# A nanobody on the KH-like domain of Der

A phenylalanine lies exposed on a strand of the KH-like domain of the GTPase Der from Heliobacterium modesticaldum, with a helix to one side and an arginine-rich tail to the other. Here, a nanobody covering that ring was mutated step by step. Every structure and effect came from a prediction, and none was confirmed by experiment.

Target: RRISTSVLNELLADIQRVTPAPTDRGRRLKILFVTQTAVKPPTFVFFVNDEDLFHFSYRRHVENRFRETFGFEGVPMRFFIRERE

Starting nanobody: QVKLEESGGGLVQAGGSLRLSCAASERTSSNFIMAWFRQAPGAEREFVAVIDWSDGSTYYADSVKGRFTISRDNAKVTVYLQMNNLKREDTAVYFCAVFEPAGLFTPAEFYDYWGQGTQVTVSS

Modelled complex:
């Protein structure tokens, strides 16, 4: 199942608005956009300002929101992070 | 090798409009992403808008939502950025980018192609 880039990013924007990433050393993670690159298994690539800011707890929060919203509970998913600079 | 050529930048008064173009020199696969980024002097490059070539879906940064529209011409492998109601904070060099998945079995790897950038200056 492929989810459109616009739908993925609407959720992503809402996540960051409701629960902003914590700051680390004066910087805050910005997830610029996300896209789905595979369907078996569903695979998502997040483009970020600094991958070192994407800490474990916030990453789990984002992943869980994707599972809940798109009905992927119990589905193996792949999440990858790419730094854009 | 994909080469990107931006055009359409210039000087415009606040409240005005510009239309940027980005043409790819070669056809890429049908499963790629084209995006616009911008960078003001002394600032980090920031995301502006993206279009997924496979289905035409789009997404915009909050700072430009409702004012900018990204669109495409499939026949020319060209994307456009229509910028309306321009503000001083929109002044930047605008870059076109293409992100093409590297292969079927490397879903996290991309070939990144960037244009040279086009200057947009919004005067008060």
């Amino acid at each position: 199942r492929r989810i459109s880039t616009s739908v993925l990013n609407e959720l992503l924007a809402d996540i960051q608005r409701v629960t902003p990433a914590p700051t680390d050393r004066g910087r805050r993670l910005k997830i610029l956009f996300v896209t789905q690159t595979a369907v078996k298994p569903p695979t998502f690539v997040f483009f970020v300002n600094d991958e070192d800011l994407f800490h474990f707890s916030y990453r789990r929060h984002v992943e869980n929101r994707f599972r809940e919203t798109f009905g992927f509970e119990g589905v193996p998913m792949r999440f990858f992070i790419r730094e854009r600079e | 090798q994909v080469k990107l050529e931006e055009s359409g930048g210039g000087l415009v008064q606040a409240g005005g409009s510009l239309r940027l173009s980005c043409a790819a020199s070669e056809r890429t696969s049908s499963n790629f992403i084209m995006a616009w980024f911008r960078q003001a002097p002394g600032a980090e490059r920031e995301f502006v808008a993206v279009i997924d070539w496979s289905d035409g879906s789009t997404y915009y940064a909050d700072s430009v939502k409702g004012r900018f529209t990204i669109s495409r011409d499939n026949a020319k492998v060209t994307v456009y950025l229509q910028m309306n109601n321009l503000k001083r904070e929109d002044t930047a060099v605008y870059f076109c980018a293409v992100f093409e998945p590297a292969g079927l079995f490397t879903p996290a790897e991309f070939y990144d192609y960037w244009g040279q950038g086009t200057q947009v200056t919004v005067s008060s």

Residues are numbered sequentially along each chain, not by an antibody scheme. The ring in question is the target's Phe33, which met the binder's Ile33, Phe47 and Phe99. The nanobody's CDR2 loop lay against the target's helix at Thr5, Ser6 and Asn9, while CDR3 crossed the sheet toward the target's Arg82 and Arg84.

## Around the target's Phe33

Y59H+F99Y was predicted to improve on the starting design. In CDR2, histidine rested against the target's Asn9 as tyrosine had. In CDR3, Tyr99 kept the old ring's contacts with the target's Phe33 and Arg84, reached its Phe47, and formed a hydrogen bond to the Arg84 backbone. The binder's Asp112 lost its salt bridge to Arg84. The new hydroxyl was a plausible source of the gain, though this mutant could not separate the two mutations. Both were carried forward.

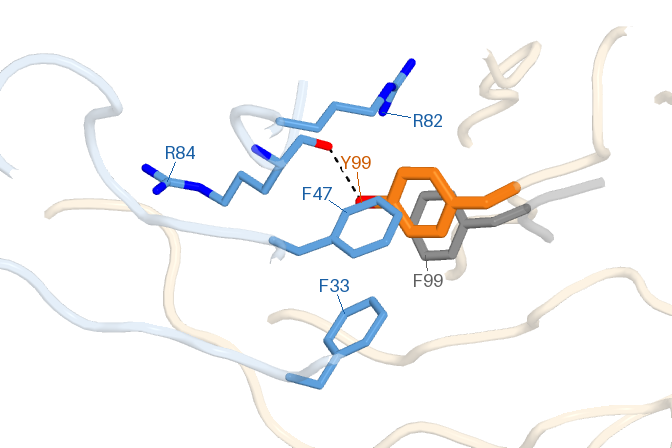
F99Y beside the target's Phe33, Phe47, Arg82 and Arg84, with the old side chain gray, the new one orange and target residues blue. Dashes in these pictures mark polar contacts in a single prediction; some don't hold up in repeat predictions, and the text doesn't count them.

## CDR2 and the start of the helix

With S54R, predicted binding went down sharply from the best design so far. The binder's Ser54 had only grazed the target's Arg2, and the mutant could not be placed reliably on the target. A long, positive side chain next to another arginine may have been repelled.

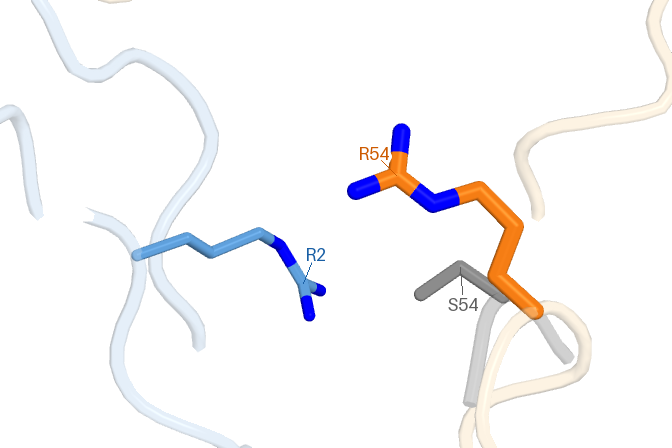
S54R overlaid on the earlier design's pose, near the target's Arg2.

For D52Y, modelled affinity fell steeply. The binder's Asp52 had formed a salt bridge with the target's Arg2 and sat against Thr5, sharing a hydrogen bond with it. With tyrosine, no dependable complex emerged. Trading a compact carboxylate for a large neutral ring probably spoiled both the fit and the polar pairing.

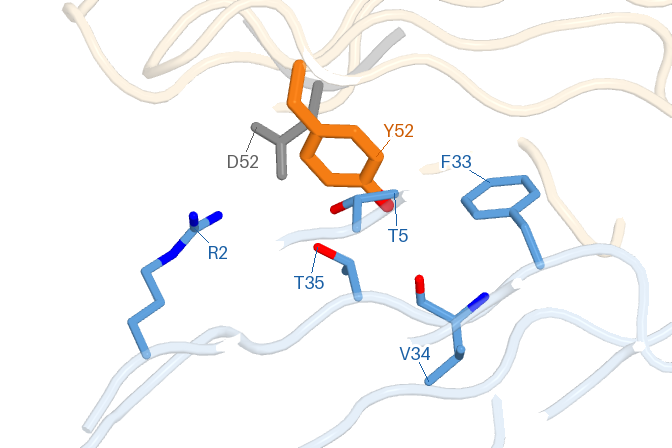
D52Y overlaid on the earlier design's pose, with the target's Arg2, Thr5, Phe33 and Thr35.

The S57T mutant performed far worse in the prediction than the best design so far. The binder's Ser57 had nestled against the target's Ser6 and hydrogen-bonded to the backbone of Thr5 and Ser6. Threonine keeps the hydroxyl and adds only a methyl group, yet the binding mode became uncertain, suggesting very little spare room.

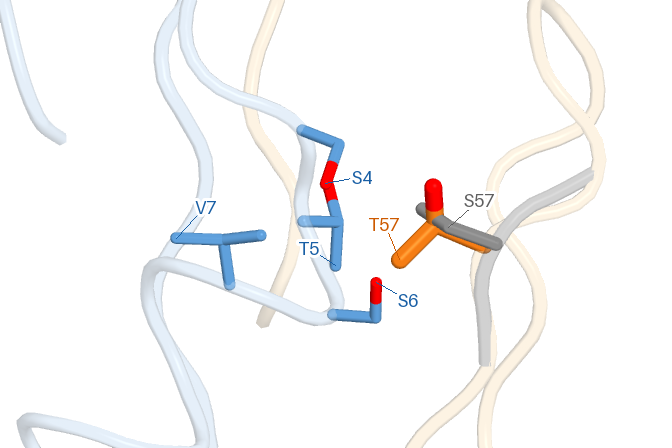
S57T overlaid on the earlier design's pose, against the target's Ser4 to Val7.

S57N brought a large decline in predicted affinity, again without a settled pose. Asparagine can make hydrogen bonds, but its amide is bulkier than serine's hydroxyl and may not have fitted so close to the target's backbone.

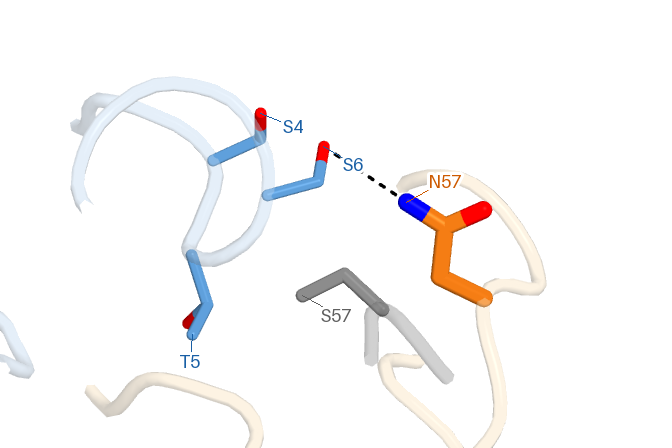
S57N next to the target's Ser4, Thr5 and Ser6.

When S57D+D112W was modelled, binding dropped heavily and the nanobody's position was unresolved. The pair replaced the serine at the helix and removed the CDR3 aspartate that had formed a salt bridge with the target's Arg82. Aspartate often caps the start of a helix well, but here it may have been too large, like threonine and asparagine. The tryptophan's share of the loss was unknown.

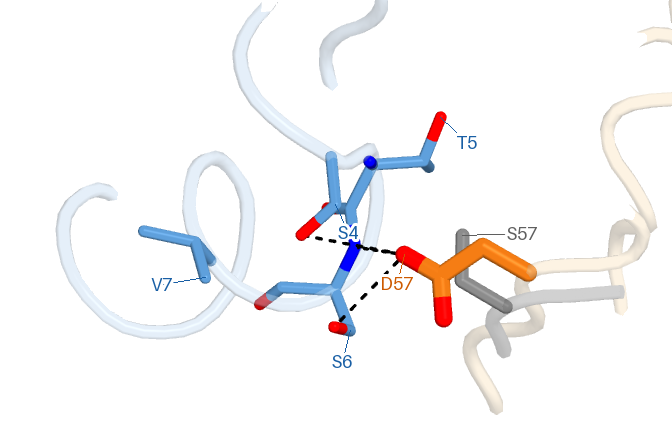
S57D beside the target's Ser4 to Val7.

## The loops across the sheet

For D55S+F110L, computed affinity fell far below that of the best design so far. Asp55 in CDR2 had only brushed the target's Ser4 and Thr5. Phe110 in CDR3 had covered the target's Thr37, Val45, Phe47 and Arg82, with its backbone hydrogen-bonded to Arg82. The mutant had no trustworthy pose. Leucine may have left that broad patch underfilled, although the lost aspartate could also have mattered.

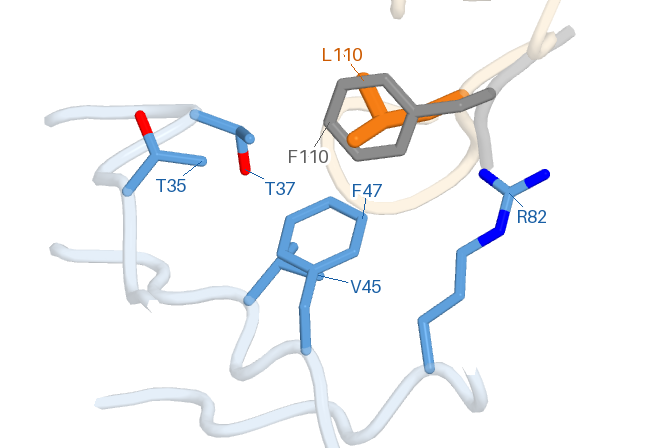
F110L among the target's Thr37, Val45, Phe47 and Arg82.

D52H+Y99L was expected to perform much worse against the target. It removed the CDR2 carboxylate that engaged the target's Arg2 and Thr5, along with the CDR3 tyrosine that lay on its Phe33, Phe47 and Arg84. No clear binding mode remained, and either mutation could have been responsible.

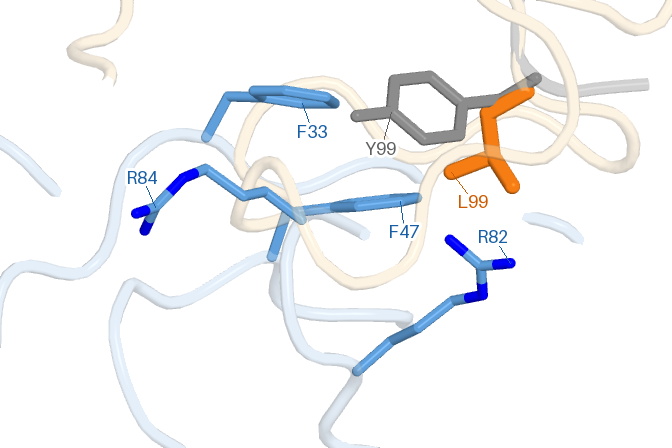
Y99L overlaid on the earlier design's pose, with the target's Phe33, Phe47, Arg82 and Arg84.

P107D+F110W gave a steep predicted decline. Pro107 in CDR3 had touched the target's Thr43 while its backbone hydrogen-bonded to Thr37, and the mutant could not be docked with any certainty. Losing proline may have loosened the loop, or tryptophan may have been too big for the space the binder's Phe110 had filled.

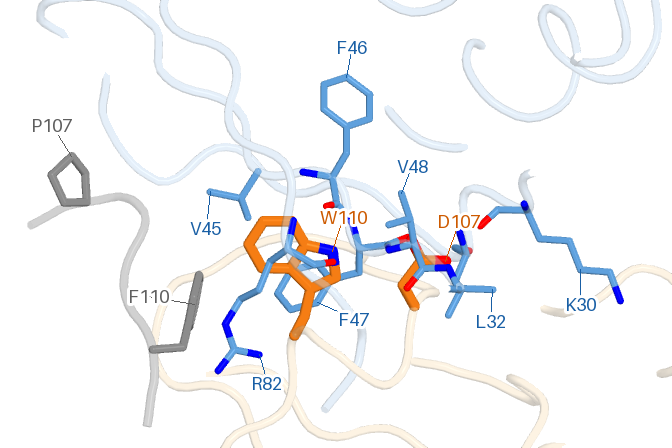
P107D+F110W overlaid on the earlier design's pose, with target residues including Leu32, Val45, Phe47 and Arg82.

Under Y99F+A108K, modelled binding went down. Phe99 still met the target's Phe33 and Phe47 but lost both the packing against Arg84 and the hydrogen bond to its backbone. Further along CDR3, lysine leaned on the target's Phe80 as alanine had, adding a positive charge but no new partner. The missing hydroxyl offered one explanation, though the lysine could not be cleared.

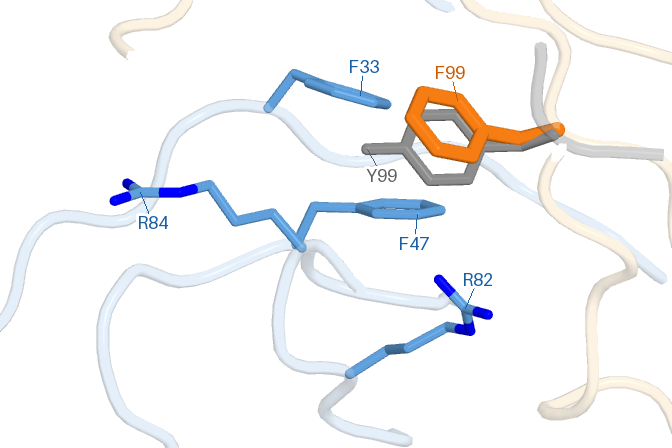
Y99F facing the target's Phe33, Phe47, Arg82 and Arg84.

For I33L+F110E, predicted affinity plunged, and the complex was poorly defined. Ile33 in CDR1 had rested on the target's Phe33, and leucine changed its shape while staying hydrophobic. Glutamate at binder position 110 was the more drastic change, putting a charge where a ring had covered the target's Val45 and Phe47. That seemed the likelier cause, but neither mutation was tested alone.

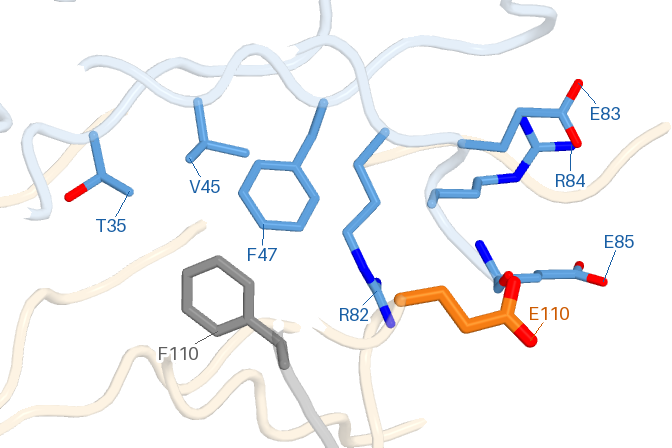
F110E overlaid on the earlier design's pose, with target residues including Val45, Phe47, Arg82 and Arg84.

## CDR2 at the target's Thr5

S57G was predicted to perform better than the best design so far. Glycine gave up serine's hydrogen bonds and made only glancing contact with the target's Thr5 and Ser6, but its neighbours gained. The binder's Asp55 now hydrogen-bonded to both the side chain and backbone of Thr5, and its Asp52 reached the target's Thr35. Removing the side chain apparently let the loop settle differently, consistent with the losses seen with larger residues there. The mutation was kept.

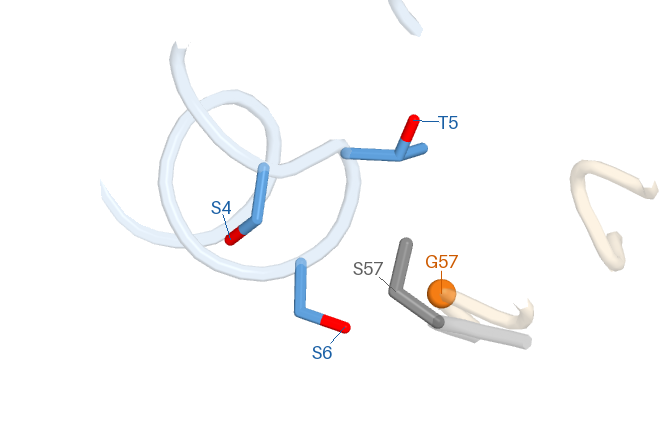
S57G beside the target's Ser4, Thr5 and Ser6.

D52N marked a decline in computed affinity. Asparagine kept the hydrogen bond to the target's Thr35 and found the backbone of Gln36, but let go of Thr5. The binder's Asp55 picked up contact with the target's Ser4, while its Tyr99 slipped off the target's Phe33. Since asparagine is nearly the same size as aspartate, the carboxylate itself seemed to matter for bridging the two threonines.

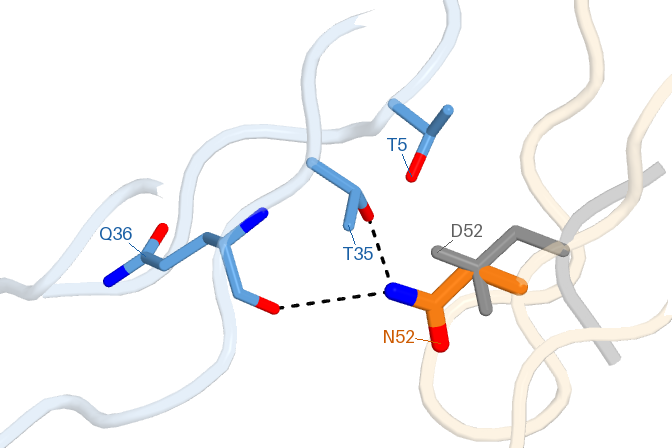
D52N with the target's Thr5, Thr35 and Gln36.

## CDR3 and the target's tail

With Y99F+L104I, binding was predicted to go down. Neither leucine nor isoleucine at CDR3 position 104 made lasting contact with the target. Phe99 stayed against the target's Phe33, Phe47 and Arg84, but lost its contact with Arg82 and the hydrogen bond to the Arg84 backbone. This again pointed to the hydroxyl, although isoleucine could have altered the loop's shape.

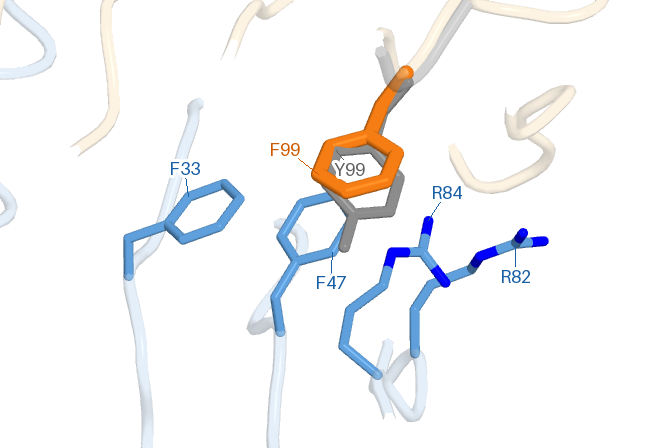
Y99F among the target's Phe33, Phe47, Arg82 and Arg84.

For Y99F+P107E, expected affinity fell drastically, leaving no credible pose. Besides removing the hydroxyl, the pair put a flexible, charged residue in place of the proline beside the target's Thr37 and Thr43. Other mutants with Y99F had kept a defined pose, so suspicion fell on the proline's replacement.

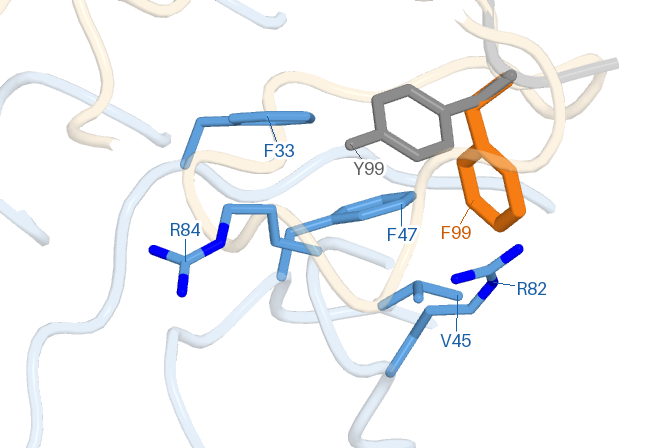
Y99F overlaid on the earlier design's pose, with the target's Phe33, Val45, Phe47, Arg82 and Arg84.

The D112Y mutant outperformed the best design so far in the model. Aspartate's salt bridge to the target's Arg82 disappeared, and tyrosine instead lay along Arg84 and Glu85 and hydrogen-bonded to the backbone of Glu83. Arg82 changed partners, leaving the binder's Phe110 for a salt bridge with Glu109 and a hydrogen bond to the Ala108 backbone. An aromatic ring can pack against the long side chains of charged residues, so the binder seems to have gained surface while still satisfying the arginine. Tyr112 was carried forward.

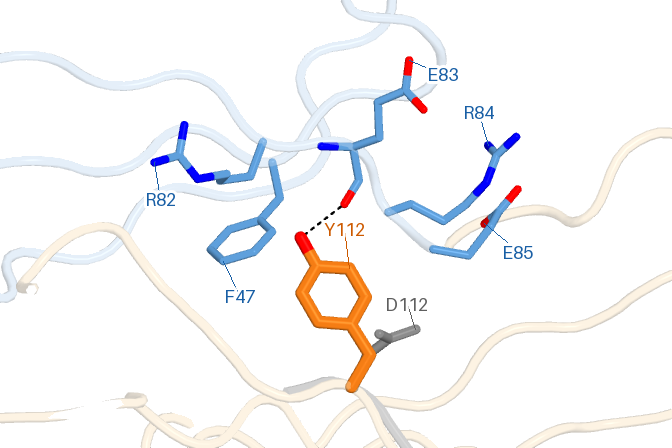
D112Y with the target's Phe47 and Arg82 to Glu85.

Y99F alone produced a predicted decline. Phenylalanine touched the same target residues as tyrosine (Phe33, Phe47 and Arg84) but could not make the hydrogen bond to the Arg84 backbone. The binder's framework Trp114 also lost contact with the target's Arg84 and Glu85. This mutant isolated the hydroxyl, which appeared to help hold the tail against the nanobody.

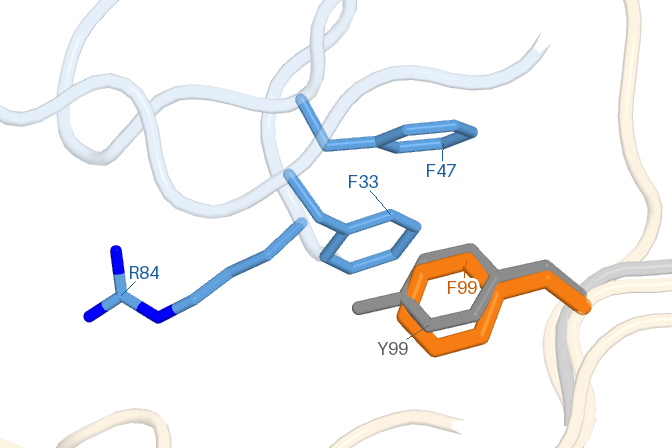
Y99F against the target's Phe33, Phe47 and Arg84.

With Y99W, computed binding went down a long way. Tryptophan still met the target's Phe47 and Arg84, but lost Phe33 and the backbone hydrogen bond. The binder's Tyr112 also lost its bond to the target's Glu83, and Trp114 came away from Arg84. The wider ring probably could not sit where tyrosine had, disturbing its neighbours.

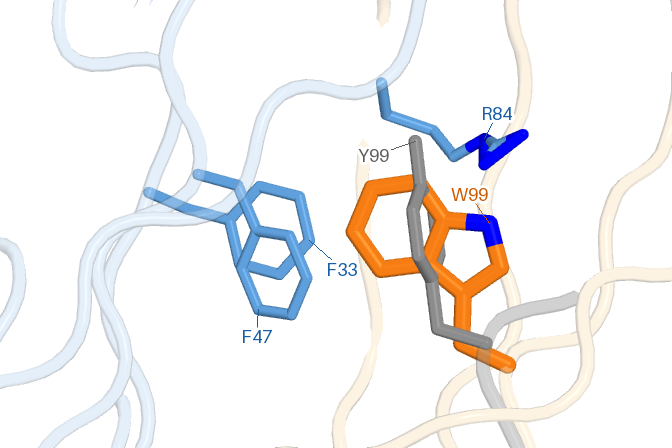
Y99W against the target's Phe33, Phe47 and Arg84.

For Y99L, predicted affinity fell relative to the best design so far. Leucine kept contact with the target's Phe33 and Phe47 but did not reach Arg84. Elsewhere, salt bridges from the binder's Asp62 and Glu109 to the target's Arg17 and Arg82 were lost, as was the packing of Pro107 on the target's Thr43. Hydrophobic contact alone was apparently a poor substitute for tyrosine's reach and hydroxyl.

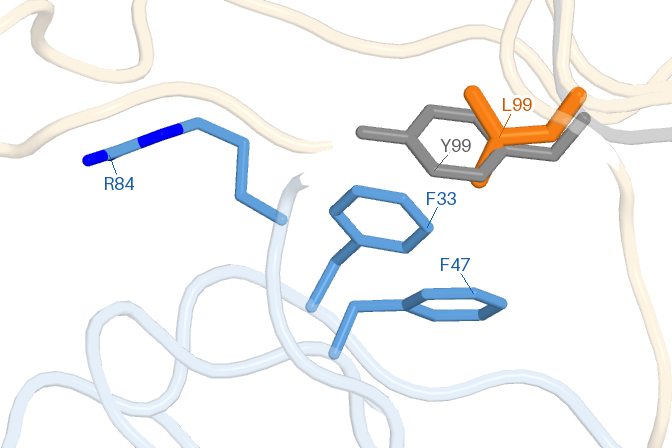
Y99L against the target's Phe33, Phe47 and Arg84.

## The whole interface

The best design overall carried S57G+Y59H+F99Y+D112Y. It was predicted to bind far better than the starting nanobody, with a well-defined interface.

Final nanobody: QVKLEESGGGLVQAGGSLRLSCAASERTSSNFIMAWFRQAPGAEREFVAVIDWSDGGTHYADSVKGRFTISRDNAKVTVYLQMNNLKREDTAVYFCAVYEPAGLFTPAEFYYYWGQGTQVTVSS

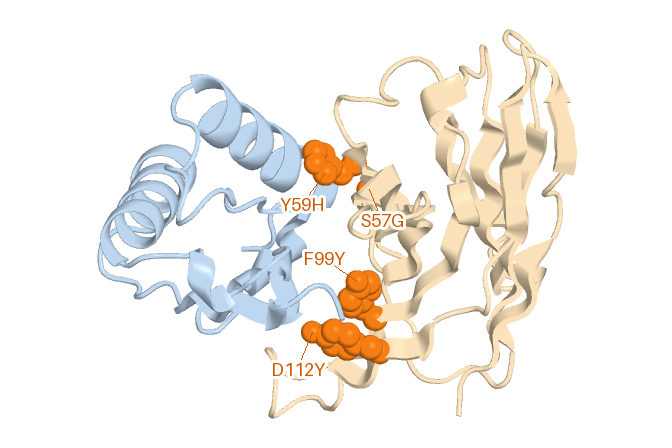
The final complex, with the target pale blue, the binder pale orange and the side chains that differ from the start as orange spheres.

On the target's sheet, the predictions favored aromatic cover for Phe33, Val45 and Phe47. Binder position 99 did best as tyrosine, which combined that packing with a hydrogen bond to the target's Arg84 backbone, whereas phenylalanine, leucine and especially tryptophan fell short. The binder's Phe110 and Pro107 looked worth keeping, although they were only ever replaced alongside other mutations.

At the target's helix, the predictions favored a compact, acidic CDR2. Asp52 bridged the target's Thr5 and Thr35, and glycine at 57 appeared to let Asp55 engage Thr5 too. The changes to avoid were anything larger than serine at 57, a neutral or bulky replacement at 52, and arginine at 54.

Along the target's tail, the predictions favored tyrosine over aspartate at binder position 112, lying with Trp114 against Arg84 and Glu85. Salt bridges came from the binder's Glu109 to the target's Arg82, from framework Glu44 to Arg27 and Arg84, and from Asp62 to Arg17. In the models, this target preferred acids near its arginines, tyrosines that could reach its exposed backbone, and very little bulk at the start of its helix.